# Substitutions in a minibinder against a YcgL domain-containing protein

The target was a YcgL domain-containing protein from Gammaproteobacteria.

Target sequence: MRVRVSVYKTSSHKNLFLYVSEAEGLSRVPQSLLCRFVDRLLVLNFELKVGNFLAKEDPEVVLRNIHQMGYHLQLPPVTKI

Starting binder sequence: QLKLKGGTTEFNDNQFIYERNSKEKKYKDGIEAKFFDKKNGKVYSVRLKAERLSKSKIRYIVDFSEPVKPTAGVLEAIADFLAAFVGVQ

Predicted structure:
């Protein structure tokens, strides 16, 4: 299974990323989530497939979320001083 | 110069290399991507690769399809790319 993916960032939150399929774009992202992305910038396009390297995300989870909900939200890693 | 937490960085004509301590087990074939340099309005084709160097050290390589200069826009795009795929700040 493979999907062409677009990744967006927002200037309000460092390292918060929104993944969507290129085909559907933001069409299935809830308005409540879009309102939290005050400024959205497209940063990446890539093809995501099972077995791809994602160090912090499970590619199967990302693919399932995009298929089922139309998006995947990657939260920033927790950083302790 | 781009500085990333917990590791060392190096940039040559067509590769950005980031090495850090990590016990991460996931290590597969690279990811091909296009990333966007918004400052220059350019799109770069890249491949992200990862090599385990030892039990405690991993090397990530952002491999450009052509030589690029490490302008502020390129470095910002690399930082975004690594933050998304590697989780580096």
């Amino acid at each position: 299974m493979r999907v062409r993916v677009s990744v967006y960032k927002t200037s309000s939150h460092k390292n918060l990323f929104l993944y969507v399929s290129e085909a559907e774009g933001l069409s299935r992202v809830p308005q409540s989530l879009l309102c939290r992305f005050v400024d959205r910038l497209l940063v990446l396009n890539f093809e995501l497939k099972v077995g791809n390297f994602l160090a912090k995300e499970d590619p199967e989870v990302v693919l399932r979320n995009i298929h089922q909900m139309g998006y995947h939200l990657q939260l920033p890693p927790v950083t302790k001083i | 110069q781009l500085k990333l937490k917990g590791g060392t960085t190096e940039f040559n004509d067509n590769q950005f290399i980031y090495e850090r301590n990590s016990k991460e087990k996931k290590y597969k074939d690279g990811i091909e991507a296009k990333f966007f340099d918004k400052k220059n309005g350019k799109v770069y084709s890249v491949r992200l690769k990862a090599e385990r160097l030892s039990k405690s050290k991993i090397r990530y390589i952002v491999d450009f399809s052509e030589p690029v200069k490490p302008t502020a826009g390129v470095l910002e795009a690399i930082a975004d790319f690594l933050a998304a795929f590697v989780g580096v700040q």

All structures and binding outcomes described here were computed, and none was measured.

## E to R at positions 24 and 76

With both arginines, the variant was a poorer predicted binder than the start, which remained the running best. It could not be placed reliably on the target. Binder E24, in a loop, had only grazed target F53 and L54, but E76 on the helix had formed a salt bridge with target K9. Arginine there may have repelled the lysine.

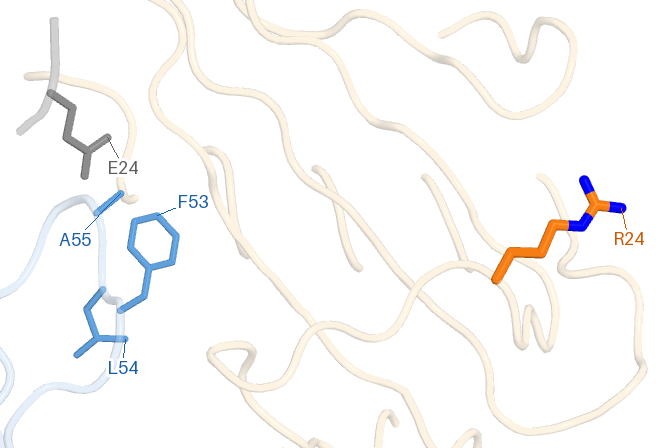
E to R at position 24, overlaid on the earlier pose near target F53, L54 and A55, with the old side chain gray, the new one orange and target residues blue. In every panel, a dashed line is a polar contact in that particular model; the text counts only contacts that most of the models share.

## E to N at position 24 and A to T at position 83

This pair was predicted to be neutral and was not kept. Binder N24 still brushed target F53, and T83 on the helix lay against target F17, as alanine had. Binder I31 and L48 lost their packing on target F53 without evident net cost.

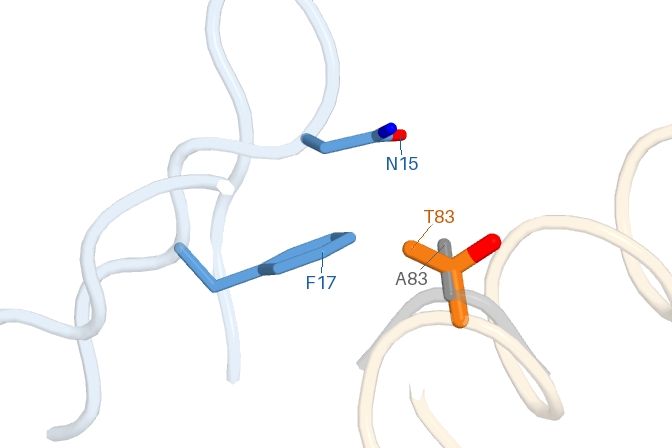
A to T at position 83, beside target N15 and F17.

## K to Y at position 34 and F to W at position 81

Predicted affinity fell sharply, and the variant had no dependable binding pose. Binder K34, on the third strand, had made a backbone hydrogen bond with target N45, while F81 on the helix had rested on target L44. Tryptophan may have been too bulky there, although its effect was not isolated.

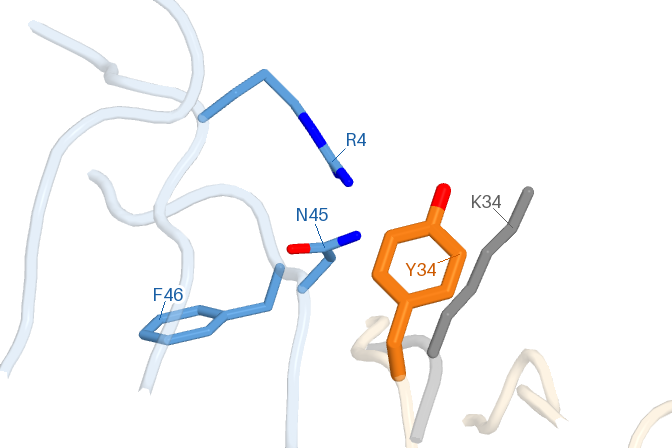
K to Y at position 34, overlaid on the earlier pose near target R4, N45 and F46.

## K to A at position 28 and A to I at position 84

The variant came out far ahead in the prediction and became the running best. On the binder's helix, A84 had touched target F17 and made a backbone hydrogen bond to target Q74. I84 reached target V7, F17 and L44, and took over from binder F85 a backbone hydrogen bond with target A55.

In the binder's loop, position 28 shifted from target G51 to F53, which now met binder K26 and A28 in place of I31 and L48. Isoleucine plausibly filled a hydrophobic hollow, but the loop may also have contributed.

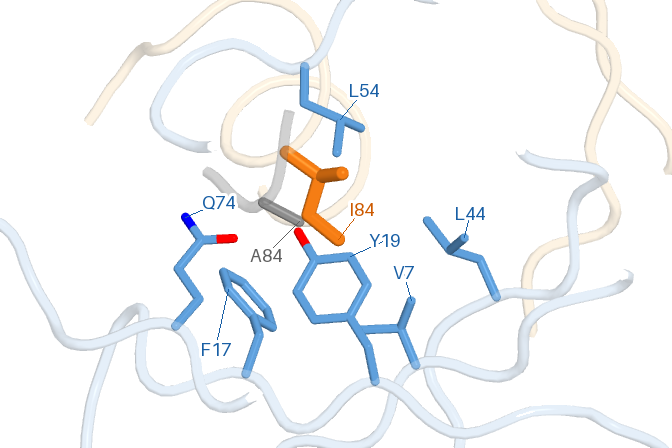
A to I at position 84, among target V7, F17, Y19, L44, L54 and Q74.

## K to Q at position 26 and I to T at position 84

The predicted effect was strongly negative. Binder Q26 stayed against target F53, while T84 kept its backbone bond and its contact with target L44 but traded target V7 and F17 for Y19. A smaller side chain bearing a hydroxyl probably suited this greasy patch less well.

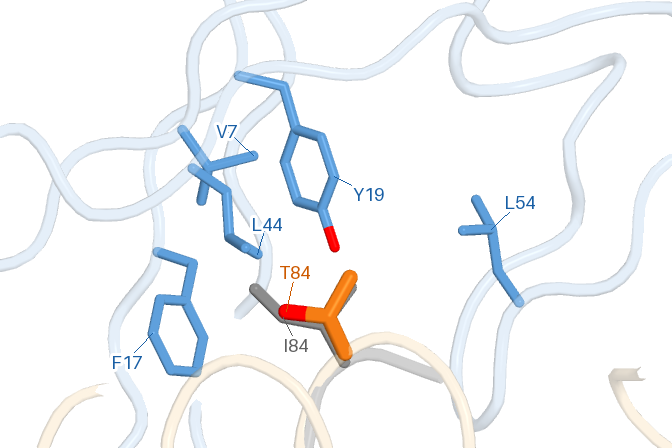
I to T at position 84, with target V7, F17, Y19, L44 and L54.

## D to Q at position 80 and I to M at position 84

These helix substitutions put the variant far behind the running best in the prediction. Binder Q80 lost aspartate's salt bridge to target K9 and its packing on target V43. M84 exchanged target F17 for Y19, and binder A83 also left F17. Flexible methionine may have fitted less snugly than branched isoleucine.

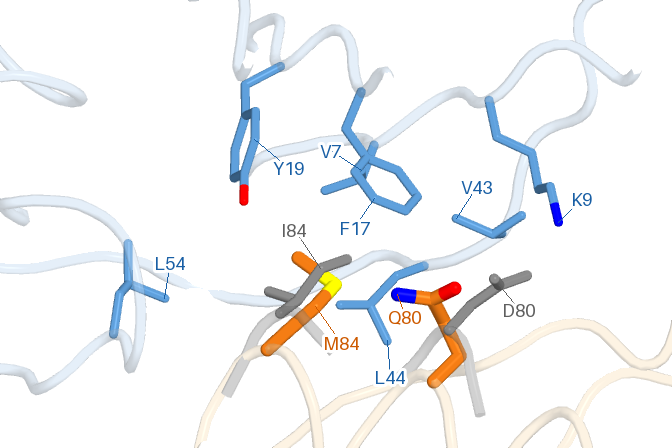
I to M at position 84 and D to Q at position 80, with target V7, K9, F17, Y19, V43 and L44.

## A to F at position 28 and F to Y at position 81

Together these were predicted to be deleterious. Despite its size, binder F28 only skimmed target F53, where alanine had packed. Y81 left target L44 and found no stable partner, perhaps because its hydroxyl was awkward to bury. Either loss could have mattered.

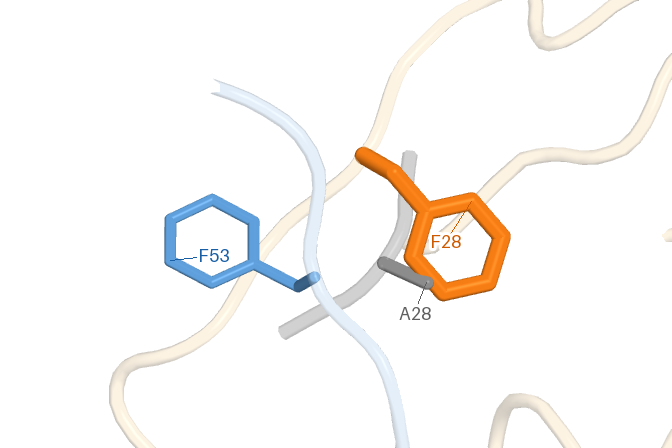
A to F at position 28, near target F53.

## F to I at position 35

Predicted affinity rose, making this variant the running best. On the binder's third strand, F35 had packed against target L44, whereas I35 only brushed target V43 and L44. Binder D80 also lost contact with target F17. The contacts did not explain the gain, though beta-branched residues such as isoleucine generally favor strands.

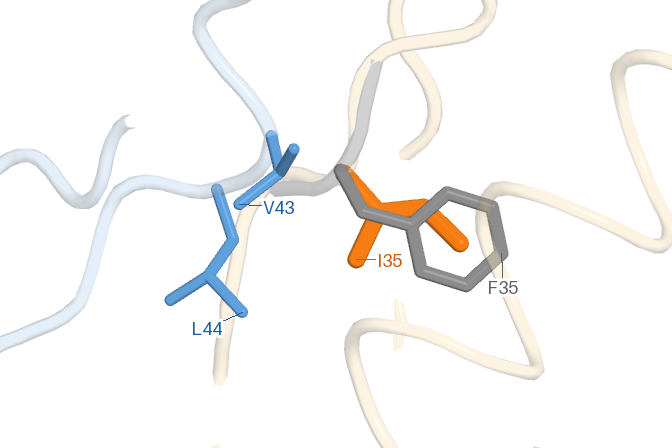
F to I at position 35, beside target V43 and L44.

## F to S at position 85 and G to E at position 87

This variant was a much poorer predicted binder. From the binder's helix, F85 had lain against target L44, F46 and L54, whereas serine merely grazed target F53 and A55. Loop position 87 stayed at the fringe of target A55 and K56, so the missing aromatic ring seemed the likelier cause.

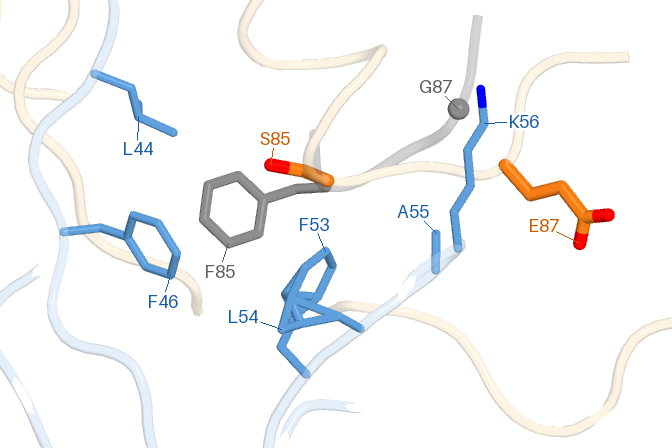
F to S at position 85 and G to E at position 87, with target L44, F46, F53, L54, A55 and K56.

## V to K at position 86

Lysine here had a large negative predicted effect. Both side chains made only glancing contact with target A55, but neighboring binder F85 lost its packing on target L44. The charge may have unsettled the end of the helix, harming the interface indirectly.

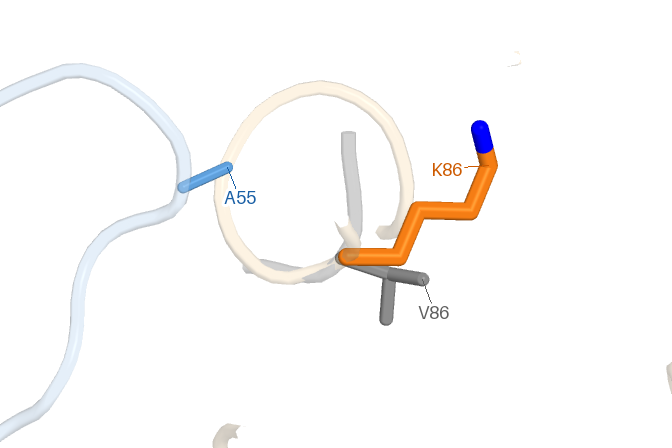
V to K at position 86, near target A55.

## A to N at position 33 and F to I at position 36

Predicted affinity fell steeply with these strand substitutions. Binder F36 had stretched along target L42 through N45, with a backbone bond to V43; I36 retained only the L42 contact. Binder N33 gained a hydrogen bond to the backbone of target N45, but binder K34 lost its own, and F81 left target L44. The pairing between binder and target strands appeared to have loosened.

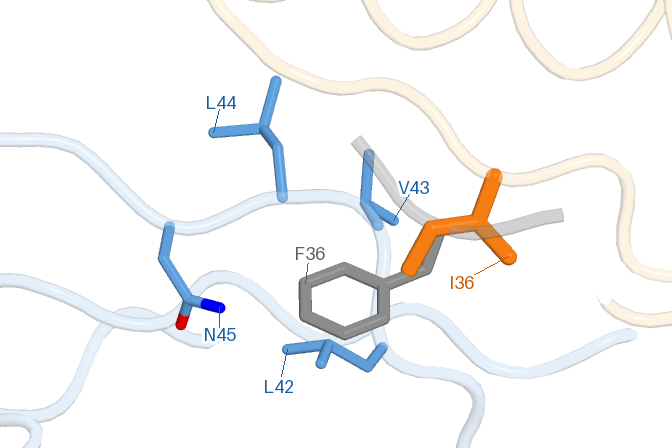
F to I at position 36, along target L42, V43, L44 and N45.

## K to G at position 34 and I to Y at position 35

The combination was predicted to be highly deleterious. Binder G34 kept the backbone bond to target N45, and Y35 touched target V43 and L44 as lightly as isoleucine had. Nearby, however, binder F36 stopped packing against target V43 and L44, and F85 also left L44. Glycine's flexibility or tyrosine's bulk may have disturbed the strand.

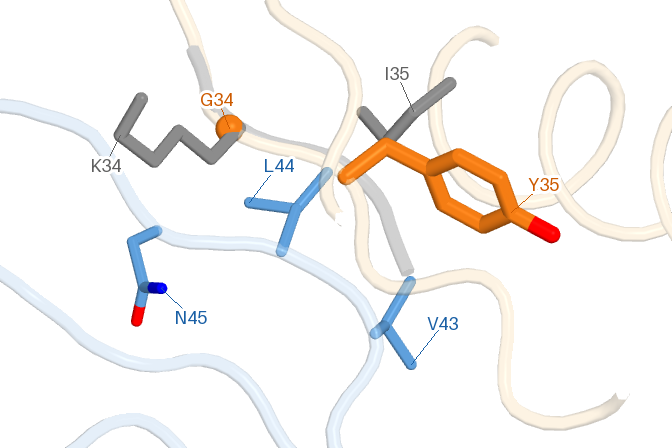
K to G at position 34 and I to Y at position 35, with target V43, L44 and N45.

## K to I at position 26

This loop variant came out behind in the prediction. Binder K26 had leaned on target F53, while I26 made no lasting contact. Binder Y27 met F53 instead, apparently without compensating. A long, unbranched side chain may have reached the ring more easily.

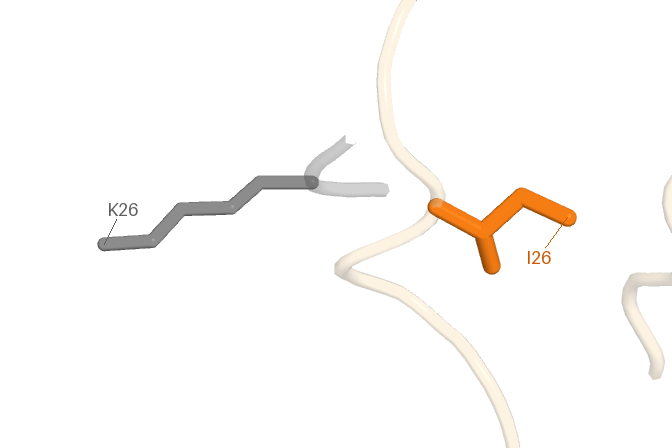
K to I at position 26, with the earlier binder overlaid on the new pose and no target residue near enough to draw.

## K to Y at position 34 and F to M at position 36

The predicted effect was negative. Both backbone bonds to the target strand survived, but binder M36 packed only on target L42, and E76 lost its salt bridge to target K9. Binder I35 did gain packing on target L44. Like isoleucine, methionine seemed unable to replace the broad face of F36, though neither was tested alone.

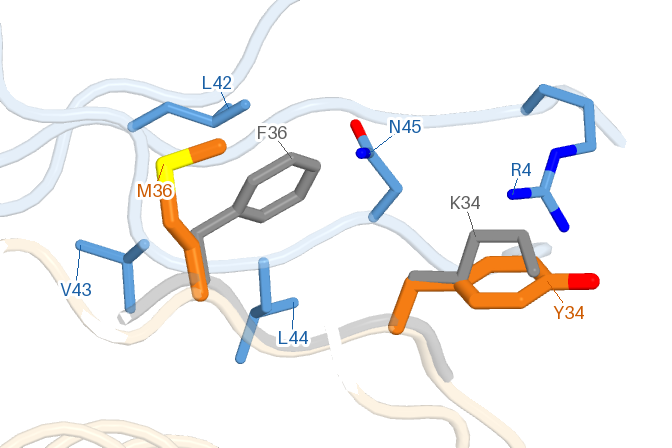
F to M at position 36 and K to Y at position 34, with target R4, L42, V43, L44 and N45.

## D to M at position 80

Methionine was predicted to be neutral, so aspartate stayed. Binder M80 kept the packing on target K9 and V43 and added target F17. The salt bridges from binder positions 76 and 80 to K9 disappeared, as did the contact of F85 with target L44. Added hydrophobic contact may have offset those losses.

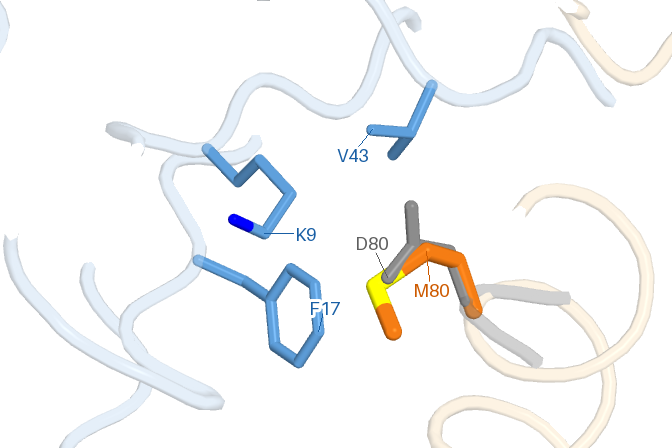
D to M at position 80, with target K9, F17 and V43.

## V to L at position 74

Predicted affinity hardly moved, and the running best stood. Neither side chain at this helix position engaged the target consistently.

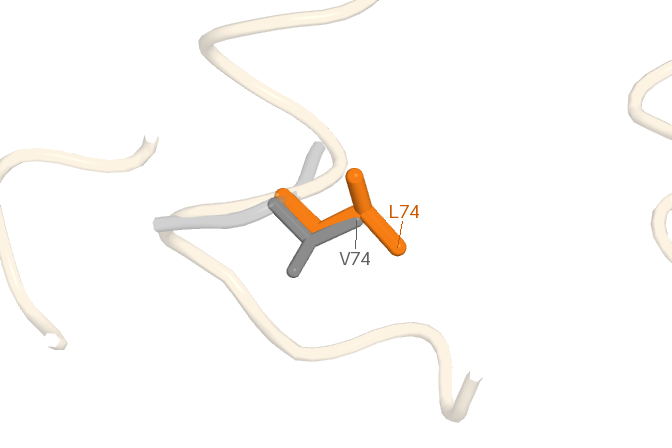
V to L at position 74, with no target residue near enough to draw.

## K to N at position 38 and A to K at position 83

This variant was a better predicted binder and became the running best. In a binder loop, N38 stayed against target L41 and replaced packing on target L42 with a hydrogen bond to its backbone. On the helix, K83 kept contact with target F17 while reaching far enough to hydrogen bond with target N15. Either new polar contact could have supplied the gain.

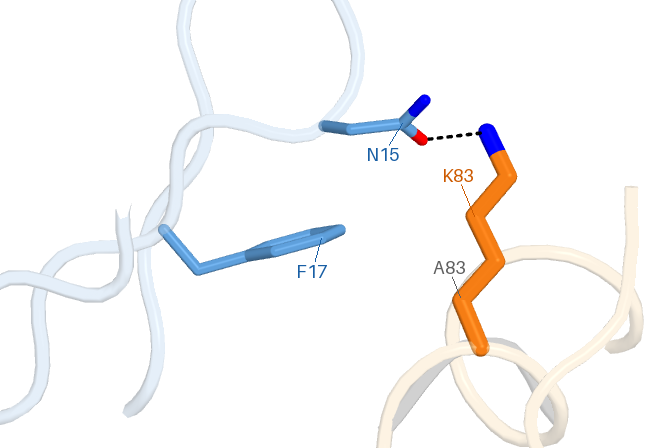
A to K at position 83, beside target N15 and F17.

## K to T at position 34

Threonine came out level in the prediction and was not carried forward. Binder T34 preserved the bond to target N45, as expected for a backbone interaction and a residue comfortable in strands.

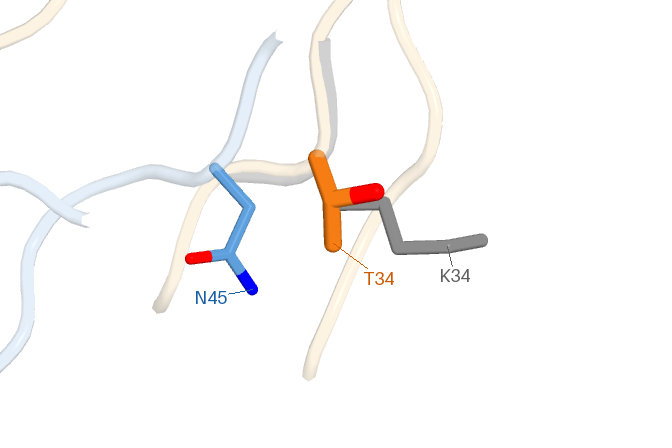
K to T at position 34, opposite target N45.

## S to D at position 65

The predicted effect was negligible, and serine was retained. This binder loop position had no persistent target contact before or after, so the new charge presumably had little to act on.

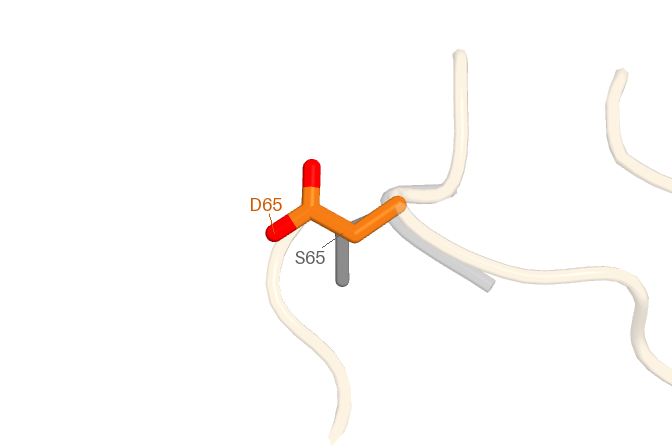
S to D at position 65, with no target residue close enough to show.

## The final design and what the predictions favor

The best design overall combined K to A at position 28, F to I at position 35, K to N at position 38, A to K at position 83 and A to I at position 84. It was a far better predicted binder than the start, with a confidently modelled interface.

Final binder sequence: QLKLKGGTTEFNDNQFIYERNSKEKKYADGIEAKIFDNKNGKVYSVRLKAERLSKSKIRYIVDFSEPVKPTAGVLEAIADFLKIFVGVQ

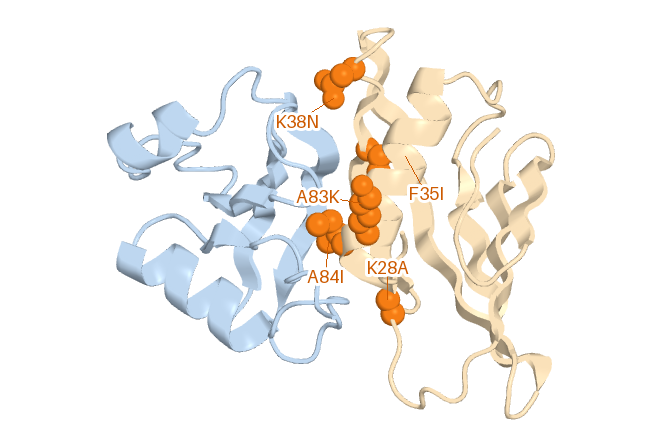
The final complex, with the target pale blue, the binder pale orange and side chains that differ from the start as orange spheres.

The predictions favored a binder helix presenting hydrophobic side chains to target F17, L44, F46 and L54, with isoleucine at 84 and phenylalanines at 81 and 85. Alongside it, binder positions 34 and 36 paired with the backbone of target N45 and V43. That strand did best with phenylalanine at 36, isoleucine at 35 and either lysine or threonine at 34.

Around this core, the predictions favored binder K26 and a small residue at 28 against target F53, and the hydrogen bonding of N38 and K83, which were tested only together. Acidic residues at binder positions 76 and 80 complemented target K9, although methionine served about as well at 80.

The clearest things to avoid in the binder were lysine at 86 and isoleucine at 26. Paired substitutions also argued, less directly, against threonine or methionine at 84, serine at 85, larger rings at 81, loss of the ring at 36, glycine at 34 with tyrosine at 35, and a positive charge at 76 facing target K9.